# An antibody Fv against a bacterial DUF2913 protein

A tyrosine on one of the target's helices meets two VH loops at once, offering a ring to pack against and a hydroxyl for hydrogen bonding. The target is a DUF2913 family protein from the Klebsiella/Raoultella group.

Target: MNNSRPDINHQQKMADTEHFLWCALIALHLSRIDGKTPSPLMEHIFLQNWLVTAKKQRRFPQTVAKDIDYLIQLSRDLGPSAKLGQRLDTLWKTSIIRPQEDSPLSRLTRVIRILKCQGWSDITLKQRSWTAVKHVDINTEAPAIFILGIDLVECFSDAGDLTKSMDILSTGDADILFNAFKTEGLTIKMHPKKQSYFTIEN

Starting design: VH: QVQLVESGGGVVQPGRSLRLSCAASGFTFEYYWMHWVRQAPGKGLEWVALIREDPSKKYYSDSVKGRFTISRDNSKNTLYLQLKSLRPDDTAVYYCVGDLPLSAFYGETHWGQGTLVTVSS VL: DIQMTQSPSSLSASIGDRVTITCRASRHISDDLNWYQHKPGRAPKLLIYEASYSAAGVPSRFSGSGSGTDFTFTISSLQPEDFATYYCQQTYSDRYAFGGGTKVDIK

Computed backbone of the complex, before any changes:
Amino acid sequence: MNNSRPDINHQQKMADTEHFLWCALIALHLSRIDGKTPSPLMEHIFLQNWLVTAKKQRRFPQTVAKDIDYLIQLSRDLGPSAKLGQRLDTLWKTSIIRPQEDSPLSRLTRVIRILKCQGWSDITLKQRSWTAVKHVDINTEAPAIFILGIDLVECFSDAGDLTKSMDILSTGDADILFNAFKTEGLTIKMHPKKQSYFTIEN
Amino acid sequence: QVQLVESGGGVVQPGRSLRLSCAASGFTFEYYWMHWVRQAPGKGLEWVALIREDPSKKYYSDSVKGRFTISRDNSKNTLYLQLKSLRPDDTAVYYCVGDLPLSAFYGETHWGQGTLVTVSS
Amino acid sequence: DIQMTQSPSSLSASIGDRVTITCRASRHISDDLNWYQHKPGRAPKLLIYEASYSAAGVPSRFSGSGSGTDFTFTISSLQPEDFATYYCQQTYSDRYAFGGGTKVDIK
């Protein structure tokens, strides 16, 4: 690592901040779906713990490290009065320019963002590599979702509709995977004989 | 649109008091750290005071500590500065400033146009 | 309080010149340093935050560098609209402080 700070423009910092805020809101949403945050106090504790964990694990670029520290301190100073969920939502809306698209393809993109917020990697494979991993047990240091690149073209229409079922591979926790897809209204099924394989149903 | 409008400036004699107000609109006031910054004639900018989102967290420059009191009313979107025991060297334009302490939002730092306080006999 | 020593206090420069302004903190302030431009009759304008990030809409000729106690602000090619007073500001402590300012005048 060099001794000088890399030049980072404001646009990259804004993009990193938008991603961080999005991930926090998704985490809160998932906790609500799981029934873990039924009250404002439980939401506060959840978000505070999520922020502390995100810092400890270095889950986000250094460009947002001070922002994470600020939010942790704010959560301690104000407790539930910080209204962290509402605050994060307002800040996120301020950081973006346009409404989100709502197609099955855009939903899949958001599933991938959800998984990346939870520490997953996304890996797009060419056919040759896909065929190779299909026949062997794969192991990854971090949880990952694998997608066959041509399927993004062949399984989705130009409008982003899912026109045929699409296979994916996962080395991560199946419950996390199912919850992420459920959040975006996409249905997946586990392959009956290969526990790392799932199908996105049209 | 964002606005910060200061008021309460004027001409006062040494030893007297003034209360400055800053009315905020166009942004979520309660999320912001609020400051007073002043500039004496022919001098540079001087930070005066800060109040955080937690209104009990207040900070002052040494030049005003013990004499000035910063406060805020989030229900009225208003920042205040109570100036007591005024001295001629408190003569300045006083600016209301709000910043969102998330670094990517530093373009969200807002400045008022200032209100003039003149302390003279 | 953290003292901010800014130099020079003034300078004269021609259009197209490179202008360099320095700011020294009395204690370590990490990269918690802003640079402001202030023109008479207007509110100060934030140019650089966290020592080196350009604020939104700020021309690329403005840059900042440094960390710890020693910081530099540079205008790579001075333009007519850049004649102003420039201030550094530390935000490391809860008791902020500006430098004394640098007035940039036409030579």

Numbering is sequential along each chain. The tyrosine is target Y70. CDR-H3 covers the nonpolar surface around it and target L91, while acidic VL residues pair with target K13 and K66. All structures and binding outcomes here are computed rather than measured.

## CDR-H1 and the surface around target Y70

What does removing a hydroxyl, VH Y31->F, do?

Prediction: binding improves over the starting design. This CDR-H1 ring still lies against target R87 and T90, but adds packing with Q86 and a backbone hydrogen bond to R87. VH E30 also gains a salt bridge to target K83, so the loop may settle more closely. The edit is carried forward.

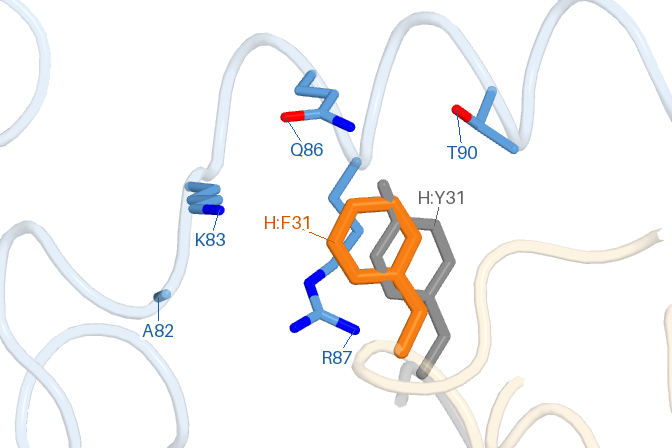
VH Y31->F near target Q86, R87 and T90, with the old side chain gray, the new one orange and target residues blue. Here and below, any dashes link polar atoms that lie close in one sampled model; the text goes by what most predictions agree on, which may be fewer bonds.

How does VH E53->P + VH L102->N fare?

Prediction: it comes out far behind the best design so far. VH E53 was hydrogen-bonded to target Y70, and VH L102 lay against target D67, Y70 and L91. The mutant cannot be placed reliably, so its contacts are unknown. Proline cannot make that bond and asparagine is polar, so either could be responsible.

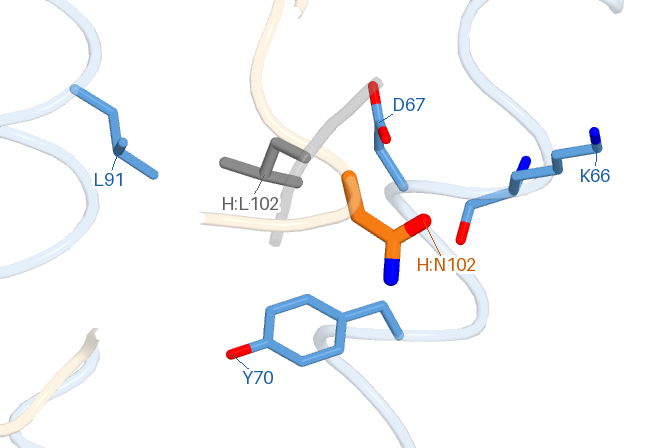
VH L102->N, overlaid on the earlier pose, with target K66, D67, Y70 and L91.

## Along CDR-H3

What about VH E30->D + VH A104->E?

Prediction: binding is greatly reduced. VH D30 preserves the salt bridge to target K83. VH A104 fitted against target K13 and M14, whereas glutamate finds no lasting partner, and neighbouring VH S103 and F105 lose contacts. A larger, charged residue at 104 is the likelier cause.

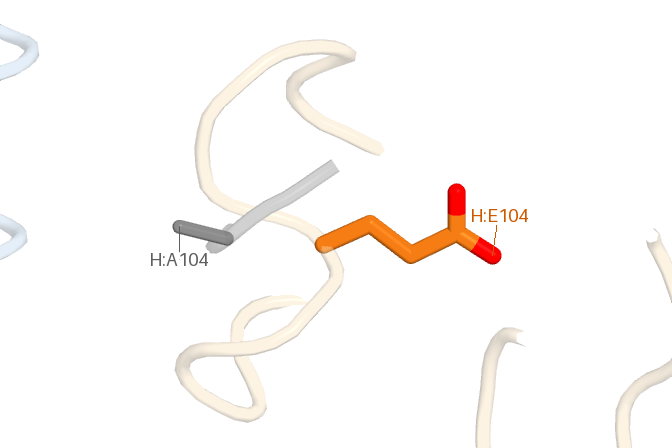
VH A104->E, with the old binder overlaid on the new pose and no target residue near enough to draw.

Suppose two neighbours grow, with VH L102->F + VH S103->R?

Prediction: the mutant comes out ahead, and both edits are kept. Phenylalanine retains leucine's contacts and adds target T17, F20, L21 and L71. Arginine trades serine's hydrogen bond to target K13 for packing along K13, K66 and D67, despite the like charge of K66. The backbone hydrogen bond to target D67 survives. Either edit could supply the gain.

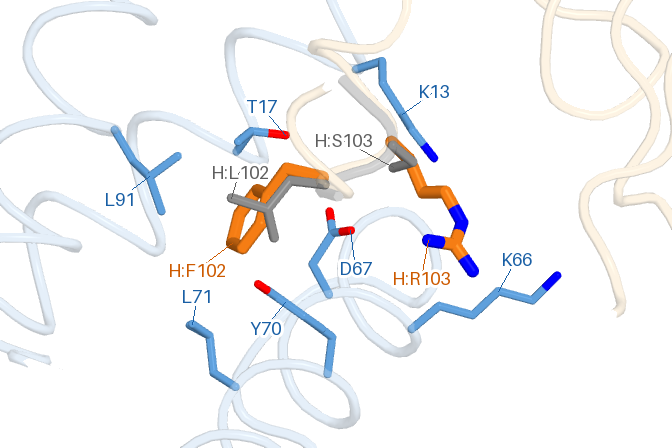
VH L102->F + VH S103->R among target K13, T17, K66, D67, Y70 and L91.

What follows from VH F102->W + VL Y53->D?

Prediction: the complex is strongly destabilized. Tryptophan touches the same residues as phenylalanine, but VH W33 loses target Y70, perhaps through crowding. VL 53 exchanges ring packing against target N9 and K13 for a salt bridge to K13. The two effects cannot be separated.

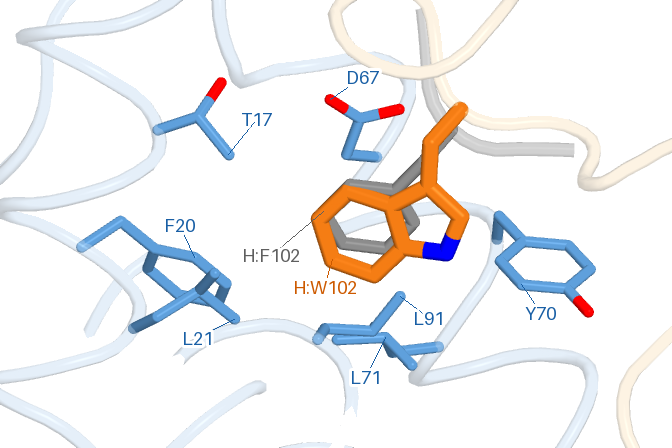
VH F102->W among target T17, F20, L21, Y70 and L91.

What happens when two charges reverse, in VH D99->R + VH E108->K?

Prediction: binding is improved, making this the best design so far. VH 99 has no stable target contact before or after, and VH 108 rests on target T94 either way. VH L100 gains contact with that threonine, while two polar links to target R87 disappear. These contacts do not readily explain the gain.

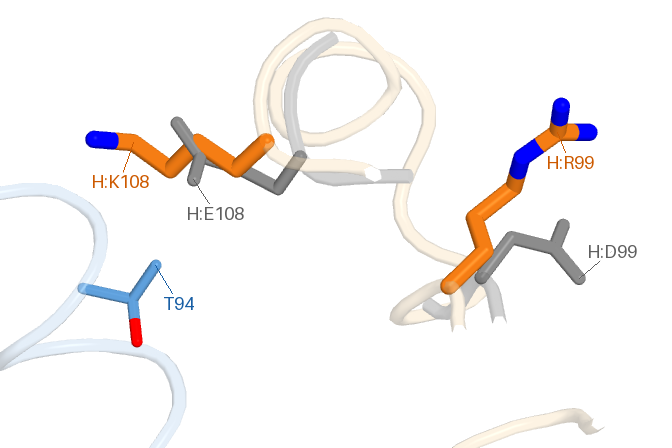
VH D99->R + VH E108->K with target T94.

How do the smaller residues of VH F102->L + VL T91->G compare?

Prediction: binding is essentially unchanged, and neither edit is kept. Leucine gives up target T17, F20 and L71 but holds L21, D67, Y70 and L91. VL 91 has no steady partner in either form. A salt bridge from VH R103 to target D67 also goes, without evident cost.

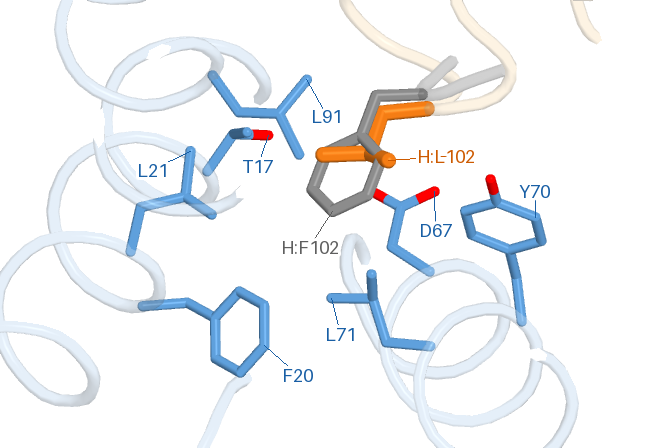
VH F102->L with target T17, F20, L21, Y70 and L91.

## The VL edge and the CDR-H3 core

What do two new aromatic residues, VH T28->Y + VL E50->W, bring?

Prediction: they impair binding. Tyrosine turns a glancing contact with target T90 into packing. Tryptophan lies against target K13 but cannot replace glutamate's salt bridge to it, and the binder shifts position. Losing that charge pair plausibly outweighs the added packing.

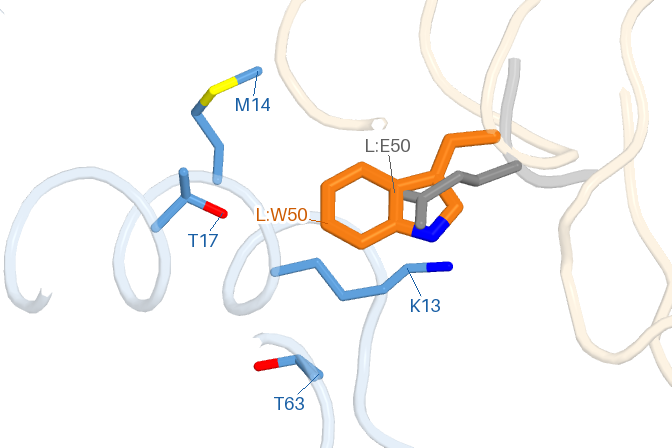
VL E50->W near target K13, M14, T17 and T63, with the old binder overlaid on the new pose.

Does VL A55->T matter?

Prediction: it is harmless, but is not adopted. Alanine has no consistent contact, and threonine only grazes target D7 and H10, apparently too lightly to count.

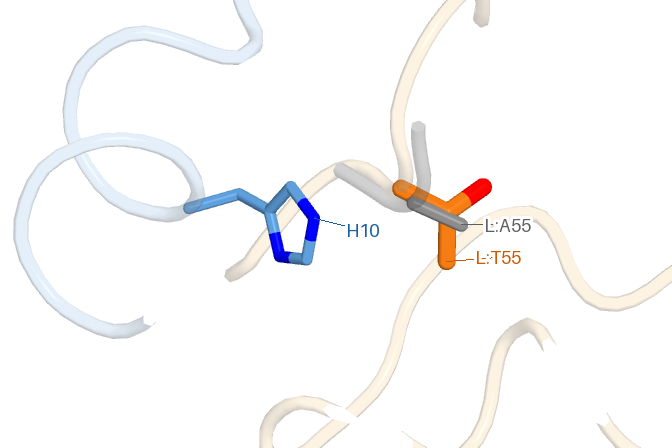
VL A55->T beside target H10.

Where does VH F102->Y + VL S30->T land?

Prediction: it comes out behind. VL 30 just brushes target K66 either way. Tyrosine keeps target D67, Y70, L71 and L91 but loses T17, F20 and L21, suggesting that a hydroxyl suits this largely nonpolar pocket poorly.

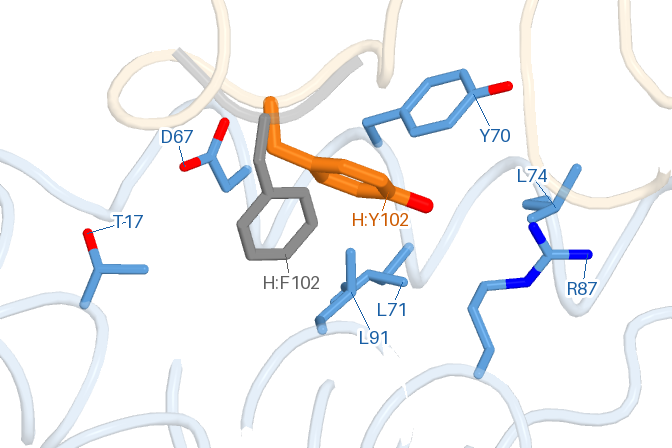
VH F102->Y among target T17, D67, Y70, L71 and L91.

What about the longer polar side chain of VL A55->Q?

Prediction: binding is about the same, so alanine stays. Glutamine reaches target H10 with a hydrogen bond that alanine could not make. At the interface edge, this may merely replace a bond to water.

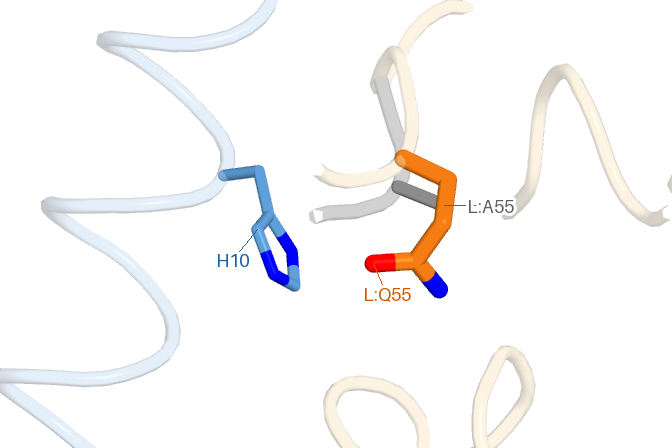
VL A55->Q beside target H10.

What does VH F102->L do alone?

Prediction: binding is effectively unchanged, and phenylalanine stays. Leucine again releases target T17, F20 and L71, so those contacts seem dispensable here. This hints that VH R103 mattered in the earlier paired gain, although it is never tested alone.

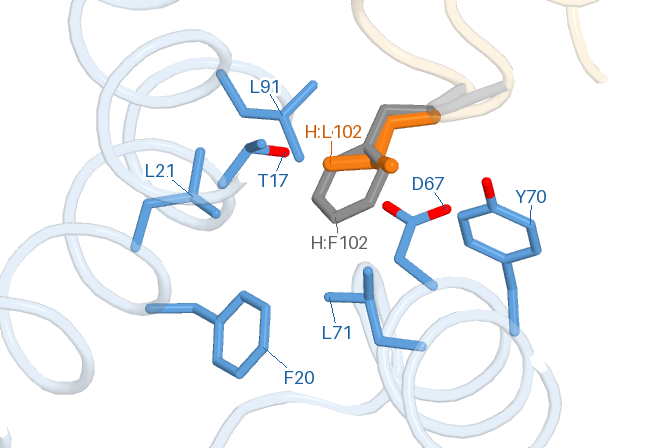
VH F102->L among target T17, F20, L21, Y70, L71 and L91.

How does the interface take VH L100->Q + VL Y53->A?

Prediction: the pair is harmful. Glutamine keeps leucine's contact with target L91 but loses T94, while alanine gives up the tyrosine's packing against target N9 and K13. Either loss could contribute.

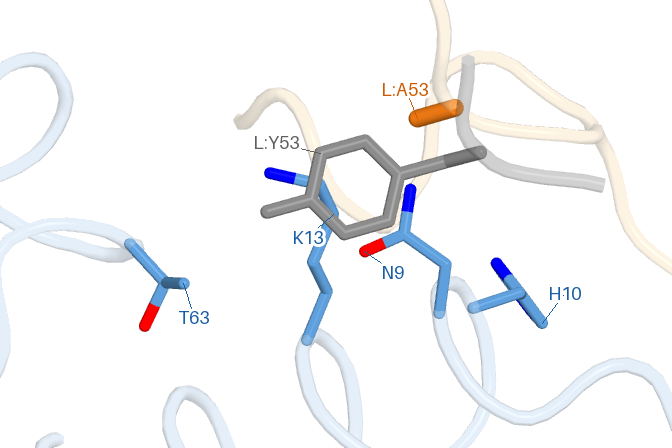
VL Y53->A near target N9, H10 and K13.

What if one acid goes and another arrives, in VL D32->L + VL Y53->E?

Prediction: binding is reduced. Leucine forfeits the salt bridge to target K66. Glutamate loses the ring's contact with target N9, but forms a salt bridge to K13 and a hydrogen bond to the H10 backbone. The new links apparently fail to repay the losses.

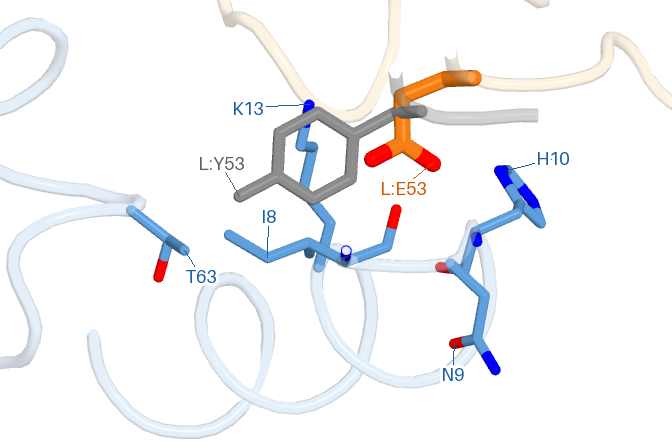
VL Y53->E near target N9, H10 and K13.

What comes of VH L100->I + VH F102->A?

Prediction: binding is severely impaired. Isoleucine loses target T94, and both new residues touch only target L91. Since leucine suffices at VH 102, alanine probably leaves too much of the pocket empty, though the edit at 100 may add to the damage.

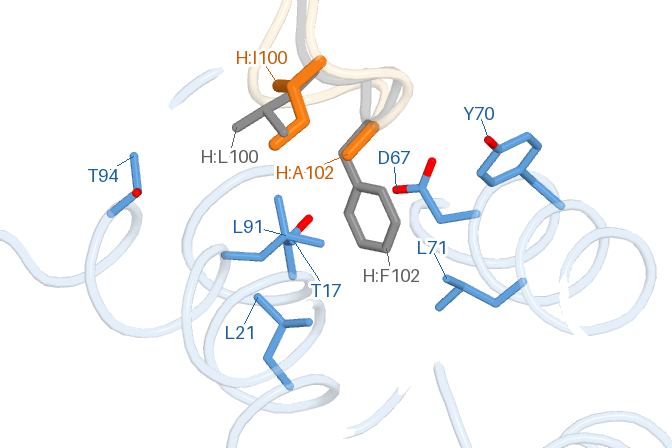
VH L100->I + VH F102->A with target L21, Y70, L91 and T94.

## The whole interface

The best design overall carries VH Y31->F + VH D99->R + VH L102->F + VH S103->R + VH E108->K, with VL unchanged. It comes out far ahead of the start in the prediction.

Final design: VH: QVQLVESGGGVVQPGRSLRLSCAASGFTFEFYWMHWVRQAPGKGLEWVALIREDPSKKYYSDSVKGRFTISRDNSKNTLYLQLKSLRPDDTAVYYCVGRLPFRAFYGKTHWGQGTLVTVSS VL: DIQMTQSPSSLSASIGDRVTITCRASRHISDDLNWYQHKPGRAPKLLIYEASYSAAGVPSRFSGSGSGTDFTFTISSLQPEDFATYYCQQTYSDRYAFGGGTKVDIK

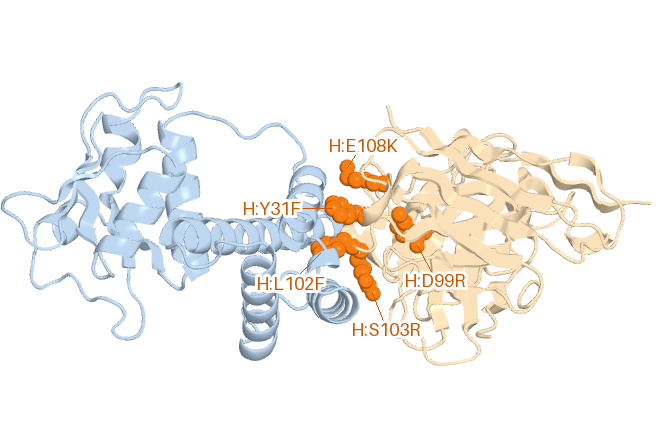
The final complex, with the target pale blue, the binder pale orange and side chains that differ from the start as orange spheres.

So what does this target want? The predictions favor phenylalanine or leucine at VH 102, against target Y70 and L91, flanked by nonpolar VH L100 and F105 and a small VH A104. VH W33 and E53 complete the grip on target Y70. Phenylalanine is preferred to tyrosine at VH 31, the only gain traced to a single edit. Basic residues at VH 99, 103 and 108 are favored as parts of paired edits.

On VL, the predictions favor keeping acids at 32 and 50, facing target K66 and K13 respectively, and tyrosine at 53, while position 55 tolerates threonine or glutamine.

The warnings all come from paired edits: avoid tiny, polar or oversized residues at VH 102, proline at VH 53, glutamate at VH 104, and giving up the VL salt bridges or ring packing for new contacts.